# Side-chain replacements in a minibinder against an L,D-transpeptidase

The surface this binder covers is a patch of β-strands and adjoining loops, mixing aromatic, polar and charged residues. It belongs to an L,D-transpeptidase from Fructilactobacillus sanfranciscensis, and the binder is an 87-residue miniprotein. Every structure and outcome here is computed, and none is measured.

Target sequence: MNGKKVVDWKKTTAKKYVDLTNVPAKDLKIVVNQKHQTVNIYKNNKLVEQFLCSTGKRTKETATPVGTFAIEPEHGTWFYNAKPDVAEGARNFVSFKDHGVYLFHSVVMNQDNQPIMSRQGRLGHPNSHGCVQMSLPDNVYFYNTFSQPDKVGTKVVIEPFSK

Starting binder: METKEEIAVRAAREELGTDAEFELAEIEREDDRAVVNFIYPEAPADVPDEDKEFVNVALEDPNLDGDWKVIGVMLSNRPTPFLSDII

A model of the two together, with the target as the first chain:
């Protein structure tokens, strides 16, 4: 961790983007590897896409729930919590648990929907309150793929840190 | 003072880039949070509820003074629970 190169939230962390828009949900699986902090997309049980993420901090209150879930219908291009002790939002969210509660989304945003610069620098390490955060380009790719109605039901596996 | 529905219609129109009318399905409120749920696109009466599409506008009154703010616009296939504080 300390001394490693900081991941640039403005850049893709994938080698290339594989177009999955025409692949049925039943043939896809998303696996979030918490040990390595990666989003892994399988097509017909073959790994076809991988990029970095940040899952929840490793506390009881902030951990990303381990288990098997699915892409849910709830999605949108932005949200922002205006409470003074939160004052954070994100772009391009897609729900995977509890219909709007646990999300894939961008790095965190301010009230103007712009990245909060003082809070960047932890991408690739556990740092959220439970959602799965991604760099801007990786988030756009994920959103464009998995916000589609025909992707609802795509399996989402959140692995424990031991795996 | 605008109602939650009026605030939500304006937000949905801006987000979707439309001047459409929205059919109100329900408004859910819990303390300082609310969700205004519209059926959109318009669905004929014979379309089953499970086949309808929704625009869900999440609102918050963070200062408890009746000044409801839009905190997000969702698209979904159901009226939804409140958008979480989890980030």

Each variant is built on the best design so far and compared with it. Replacements always refer to the binder.

## D32N

Which label fits the predicted effect of D32N: beneficial, detrimental or neutral?

Result: Neutral. The binder's loop residue Asp32 forms a salt bridge with target Lys83, whereas the uncharged Asn32 finds no lasting partner. That bridge appears dispensable, and the starting design is kept.

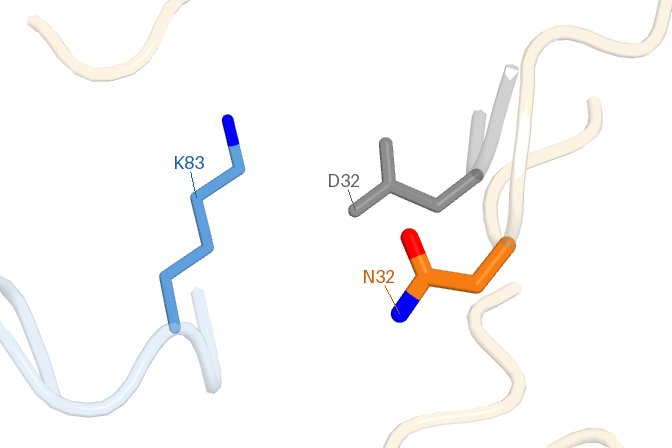
D32N beside target Lys83, with the old side chain gray, the new one orange and target residues blue. The close-ups each come from a single predicted structure, whose polar contacts are dashed; a bond that most other predictions lack is treated as absent in the text.

## D32Q + P62W

With D32Q + P62W as the only differences, would predicted binding stay the same?

Result: Yes, about the same. Gln32 also gives up the salt bridge. In another binder loop, Pro62 touches target Ala82, and the larger Trp62 reaches Lys83 and Pro84 as well. The wider contact brings no net gain in this pairing, and neither replacement is kept.

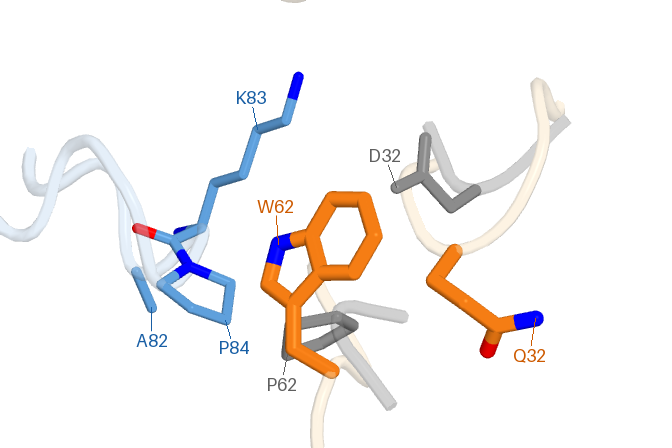
D32Q + P62W near target Ala82, Lys83 and Pro84.

## I71A + M74W

Is I71A + M74W predicted to be deleterious to binding?

Result: Yes, deleterious. Both positions lie on the binder's fourth strand, where Ile71 pairs its backbone with target Tyr80 and Met74 rests against target Glu74 and Phe93. The variant cannot be placed reliably on the target. Alanine may remove useful packing or tryptophan may crowd the site, but the two effects cannot be separated. Both replacements are dropped.

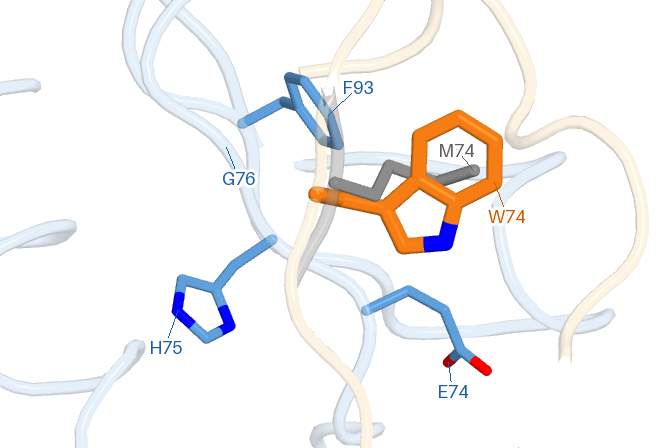
M74W near target Glu74, His75, Gly76 and Phe93, with the variant laid onto the earlier pose.

## K52P + L83I + S84T

Should K52P + L83I + S84T be considered a downgrade in predicted binding?

Result: No, an upgrade, and all three are carried forward. In a binder loop, Pro52 only grazes target Thr77. On the fifth strand, Leu83 touches target Phe79 and Gly100, while its replacement Ile83 meets Asn81. Ser84 has a backbone bond to target Gly100; Thr84 instead hydrogen-bonds to Asn81 and the Val101 backbone and nestles against Phe79 and Val101.

The binder also shifts, moving Ile71's backbone pairing from target Tyr80 to Ala82. Isoleucine and threonine are β-branched and suit strands, which may help, though no single replacement can take the credit.

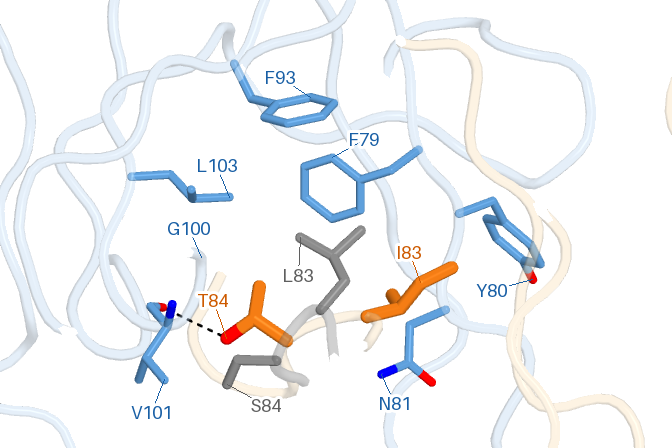
L83I + S84T among target Phe79, Asn81, Gly100 and Val101.

## P79F

What is the predicted consequence of P79F for target engagement?

Result: Probably weaker engagement. Neither proline nor phenylalanine at this binder loop position holds a contact with the target, so contacts do not explain the loss. Proline's rigidity may help shape the loop, and it stays.

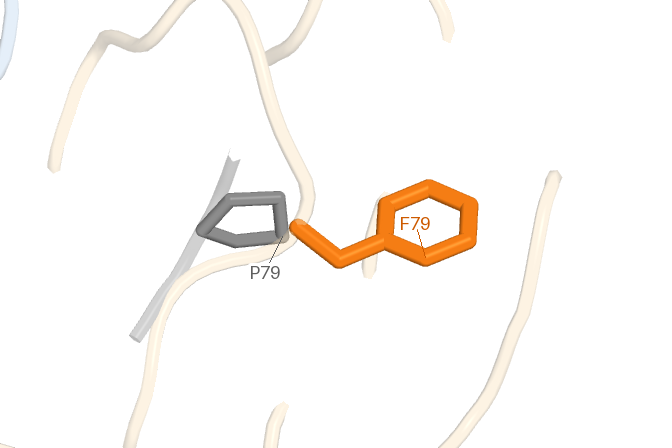
P79F, with the old binder laid onto the new pose and no target residue close enough to draw.

## R78E + P79K

Is R78E + P79K expected to be beneficial, detrimental or neutral?

Result: Detrimental. The binder's Arg78 lies against target Pro73. Glu78 touches target His99 instead and brings a negative charge close to target Glu74, while the neighboring lysine makes no lasting contact. The pose shifts, and binder Ile71 loses its backbone bond to target Ala82. Charge repulsion and the loss of proline are both plausible causes. Neither replacement is kept.

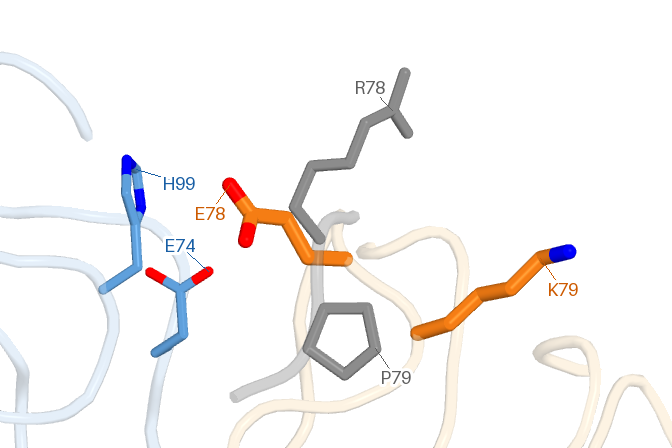
R78E + P79K near target Glu74 and His99, with the old binder laid onto the new pose.

## L16V + I87A

If L16V + I87A were the only differences, would predicted binding hold steady?

Result: No, it would fall sharply. Position 16, in the binder's first helix, has no steady target contact with either side chain. The C-terminal Ile87 sits against target Phe79 and Glu88 and bonds to His129 through its backbone. Ala87 keeps the latter two contacts and adds a backbone bond to Ser128, but loses Phe79. Lost hydrophobic packing is the likelier cause, although Val16 may contribute. Both are discarded.

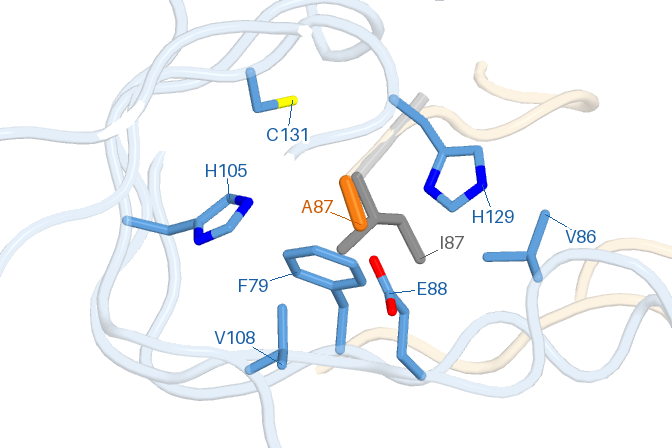
I87A near target Phe79, Glu88, His105 and His129.

## I87N

Does the prediction mark I87N as deleterious?

Result: Yes, severely. With asparagine at the binder's tip, no dependable binding arrangement emerges. Asparagine is near isoleucine in size but polar, which suggests that the site beside target Phe79 needs hydrophobic character as well as bulk. Ile87 stays.

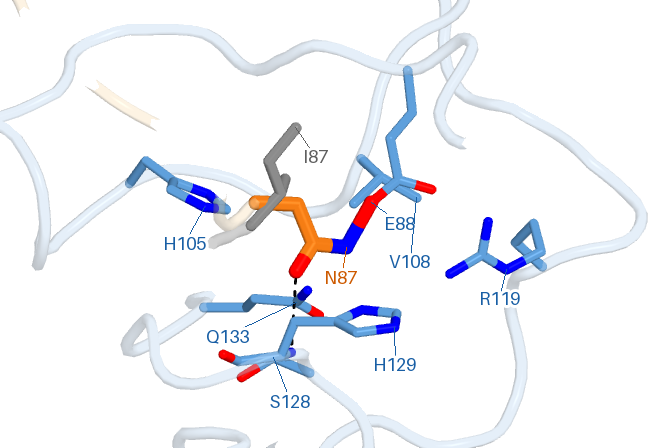
I87N near target Glu88, His105, Val108 and His129.

## I71E

Would the I71E variant count as a predicted downgrade?

Result: No, an upgrade, and it becomes the best design so far. On the binder's fourth strand, Glu71 keeps isoleucine's backbone bond to target Ala82 and its contact with Lys83. Binder Asp85 now touches that lysine too, while binder Ile83 leaves target Asn81. An acidic side chain plausibly suits the positive surroundings, although Glu71 itself shows no salt bridge.

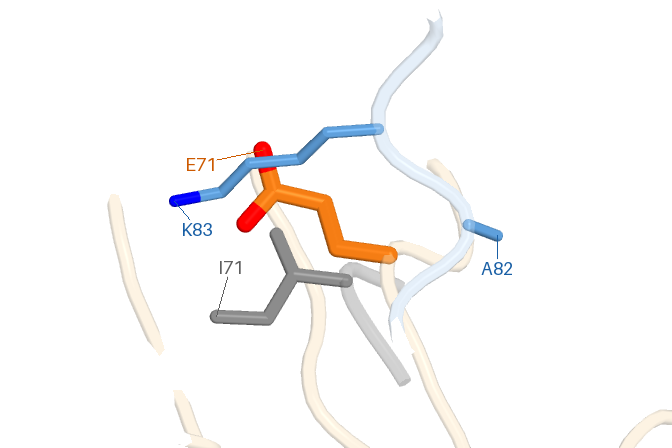
I71E beside target Ala82 and Lys83.

## L75V + R78L

How is L75V + R78L predicted to affect target engagement?

Result: Engagement probably weakens. On the binder's fourth strand, Val75 preserves leucine's backbone bonds to target Thr77 and Trp78 and still touches the tryptophan ring. In the following loop, Arg78 now lies against target Glu74, which Leu78 hardly reaches. A long, positive side chain may suit that acidic neighbor better, but neither variant at position 78 tests this alone. Both replacements are dropped.

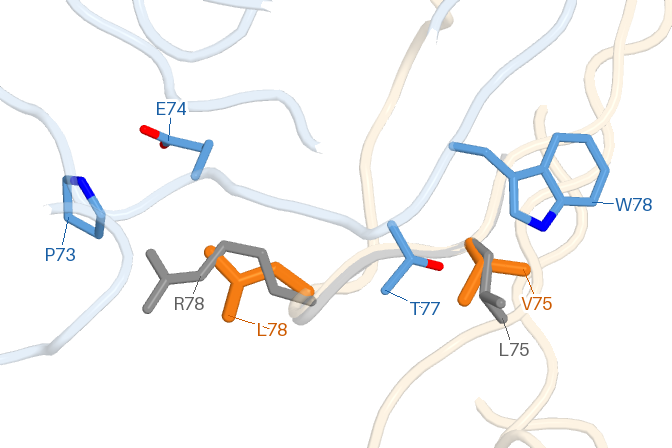
L75V + R78L near target Pro73, Glu74, Thr77 and Trp78.

## D85Y

Which label suits D85Y in the prediction: beneficial, detrimental or neutral?

Result: Strongly detrimental. In the binder's tail, Asp85 hydrogen-bonds to target Asn81 and forms a salt bridge with Lys83. Tyr85 merely leans on Asn81, and binder Phe82 loses touch with target Val101. A bulky, uncharged ring seems to fit this polar spot poorly, so Asp85 stays.

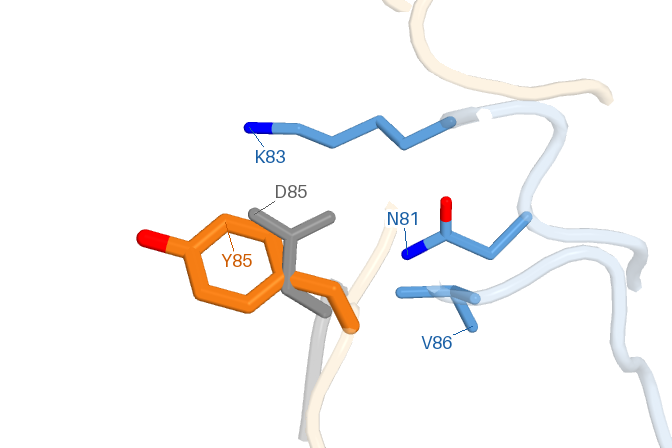
D85Y near target Asn81, Lys83 and Val86.

## E71F + I86H

Would E71F + I86H leave predicted binding unchanged?

Result: Yes, roughly, and neither is adopted. Phe71 retains the backbone bond to target Ala82 and touches Asn81 as well as Lys83. In the tail, Ile86 contacts target Val101, Tyr102, Gly130 and Cys131. His86 keeps the first two and hydrogen-bonds to the backbone from His129 to Cys131.

Binder Asp85 loses its polar contacts, while binder Glu60 gains a salt bridge with target Lys83. Gains may offset losses, and the tyrosine penalty at position 85 may therefore involve more than missing bonds.

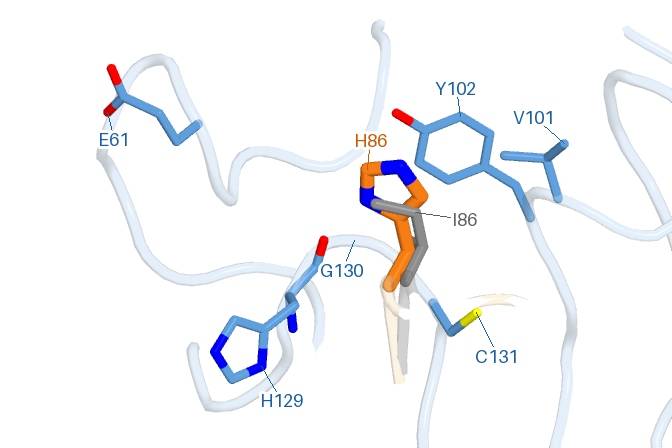
I86H among target Val101, Tyr102, His129, Gly130 and Cys131.

## E71G + I83P

Is E71G + I83P expected to harm binding?

Result: Yes, badly, and both are discarded. Gly71 bonds to the backbone of target Ala82 and Lys83 but has no side chain to rest on the lysine. Pro83 loses the contact that Ile83 now makes with target Phe79, and neighboring binder Phe82 leaves target Gly100 and Val101. Flexible glycine and proline, which lacks a backbone NH, both suit strands poorly, so either could be responsible.

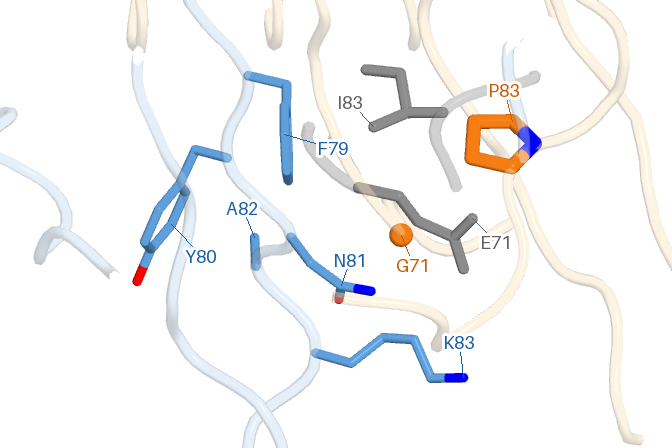
E71G + I83P along target residues Phe79 to Lys83.

## I87H

Should I87H be regarded as a downgrade in modelled binding?

Result: Yes, a large one. His87 leaves isoleucine's place against target Phe79 and Glu88, touching Tyr102, His129 and Gly130 instead and bonding to the Val101 backbone. The pose shifts, and binder Phe82 again loses its partners. As with alanine and asparagine, the likely problem is that the hydrophobic fit is lost. Ile87 is retained.

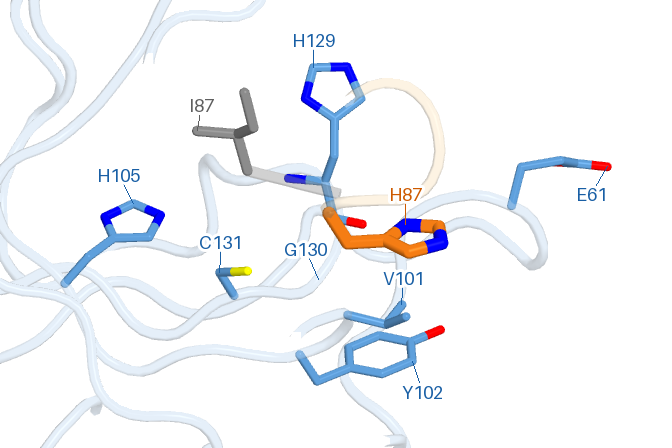
I87H near target Val101, Tyr102, His129 and Gly130.

## E50F + E60Y

What does the prediction imply for target engagement with E50F + E60Y?

Result: Probably stronger engagement, and both are carried forward. Position 50 lies in a binder loop and position 60 on the third strand. Neither holds a target contact before or after, so contacts leave the gain unexplained. Exchanging two acids for aromatic residues might act through the binder's own fold or overall charge.

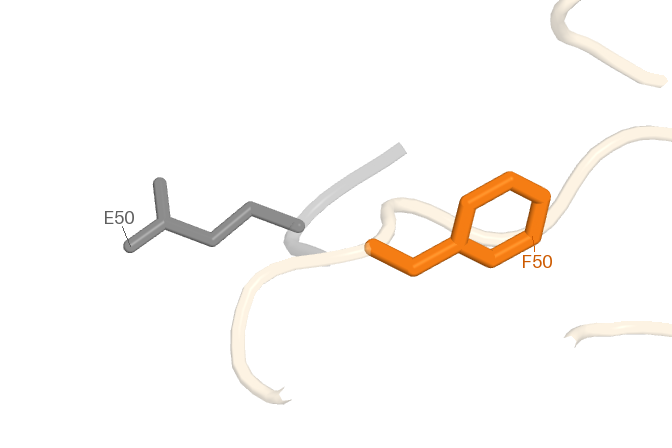
E50F, with the old binder laid onto the new pose and no target residue close enough to draw.

## The best design overall

The best design combines E50F, K52P, E60Y, I71E, L83I and S84T. Its predicted binding is far better than that of the starting design, and its interface is modelled with confidence.

Final binder: METKEEIAVRAAREELGTDAEFELAEIEREDDRAVVNFIYPEAPADVPDFDPEFVNVALYDPNLDGDWKVEGVMLSNRPTPFITDII

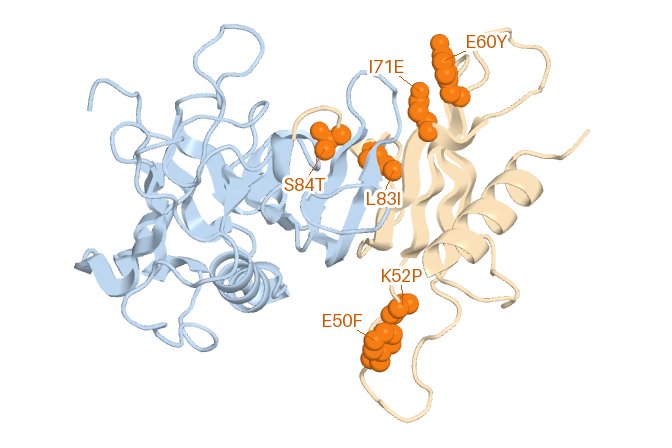
The final complex, with the target pale blue, the binder pale orange and side chains that differ from the start as orange spheres.

## What this target wants from a binder

The predictions favor a strand that pairs its backbone with the target's stretch from Thr77 to Ala82, here through binder Glu71, Val73 and Leu75. Hydrophobic side chains at binder positions 73 to 75 cover target Trp78, Phe79 and Phe93. At position 71, beside target Lys83, glutamate is preferred to isoleucine.

The binder's fifth strand and tail carry much of the remaining interface. Favored designs have Phe82 against target Val101, β-branched Ile83 and Thr84 against target Phe79, and a small acidic residue at 85 near target Asn81 and Lys83. Position 86 takes isoleucine, or histidine in the one pairing tried. The clearest preference is for hydrophobic Ile87 against target Phe79.

The predictions argue against small or polar residues at 87, tyrosine at 85 and replacing the binder's Pro79. With less certainty, since these come from paired replacements, they also disfavor losing Arg78, putting glycine or proline in the contacting strands, and combining alanine at 71 with tryptophan at 74.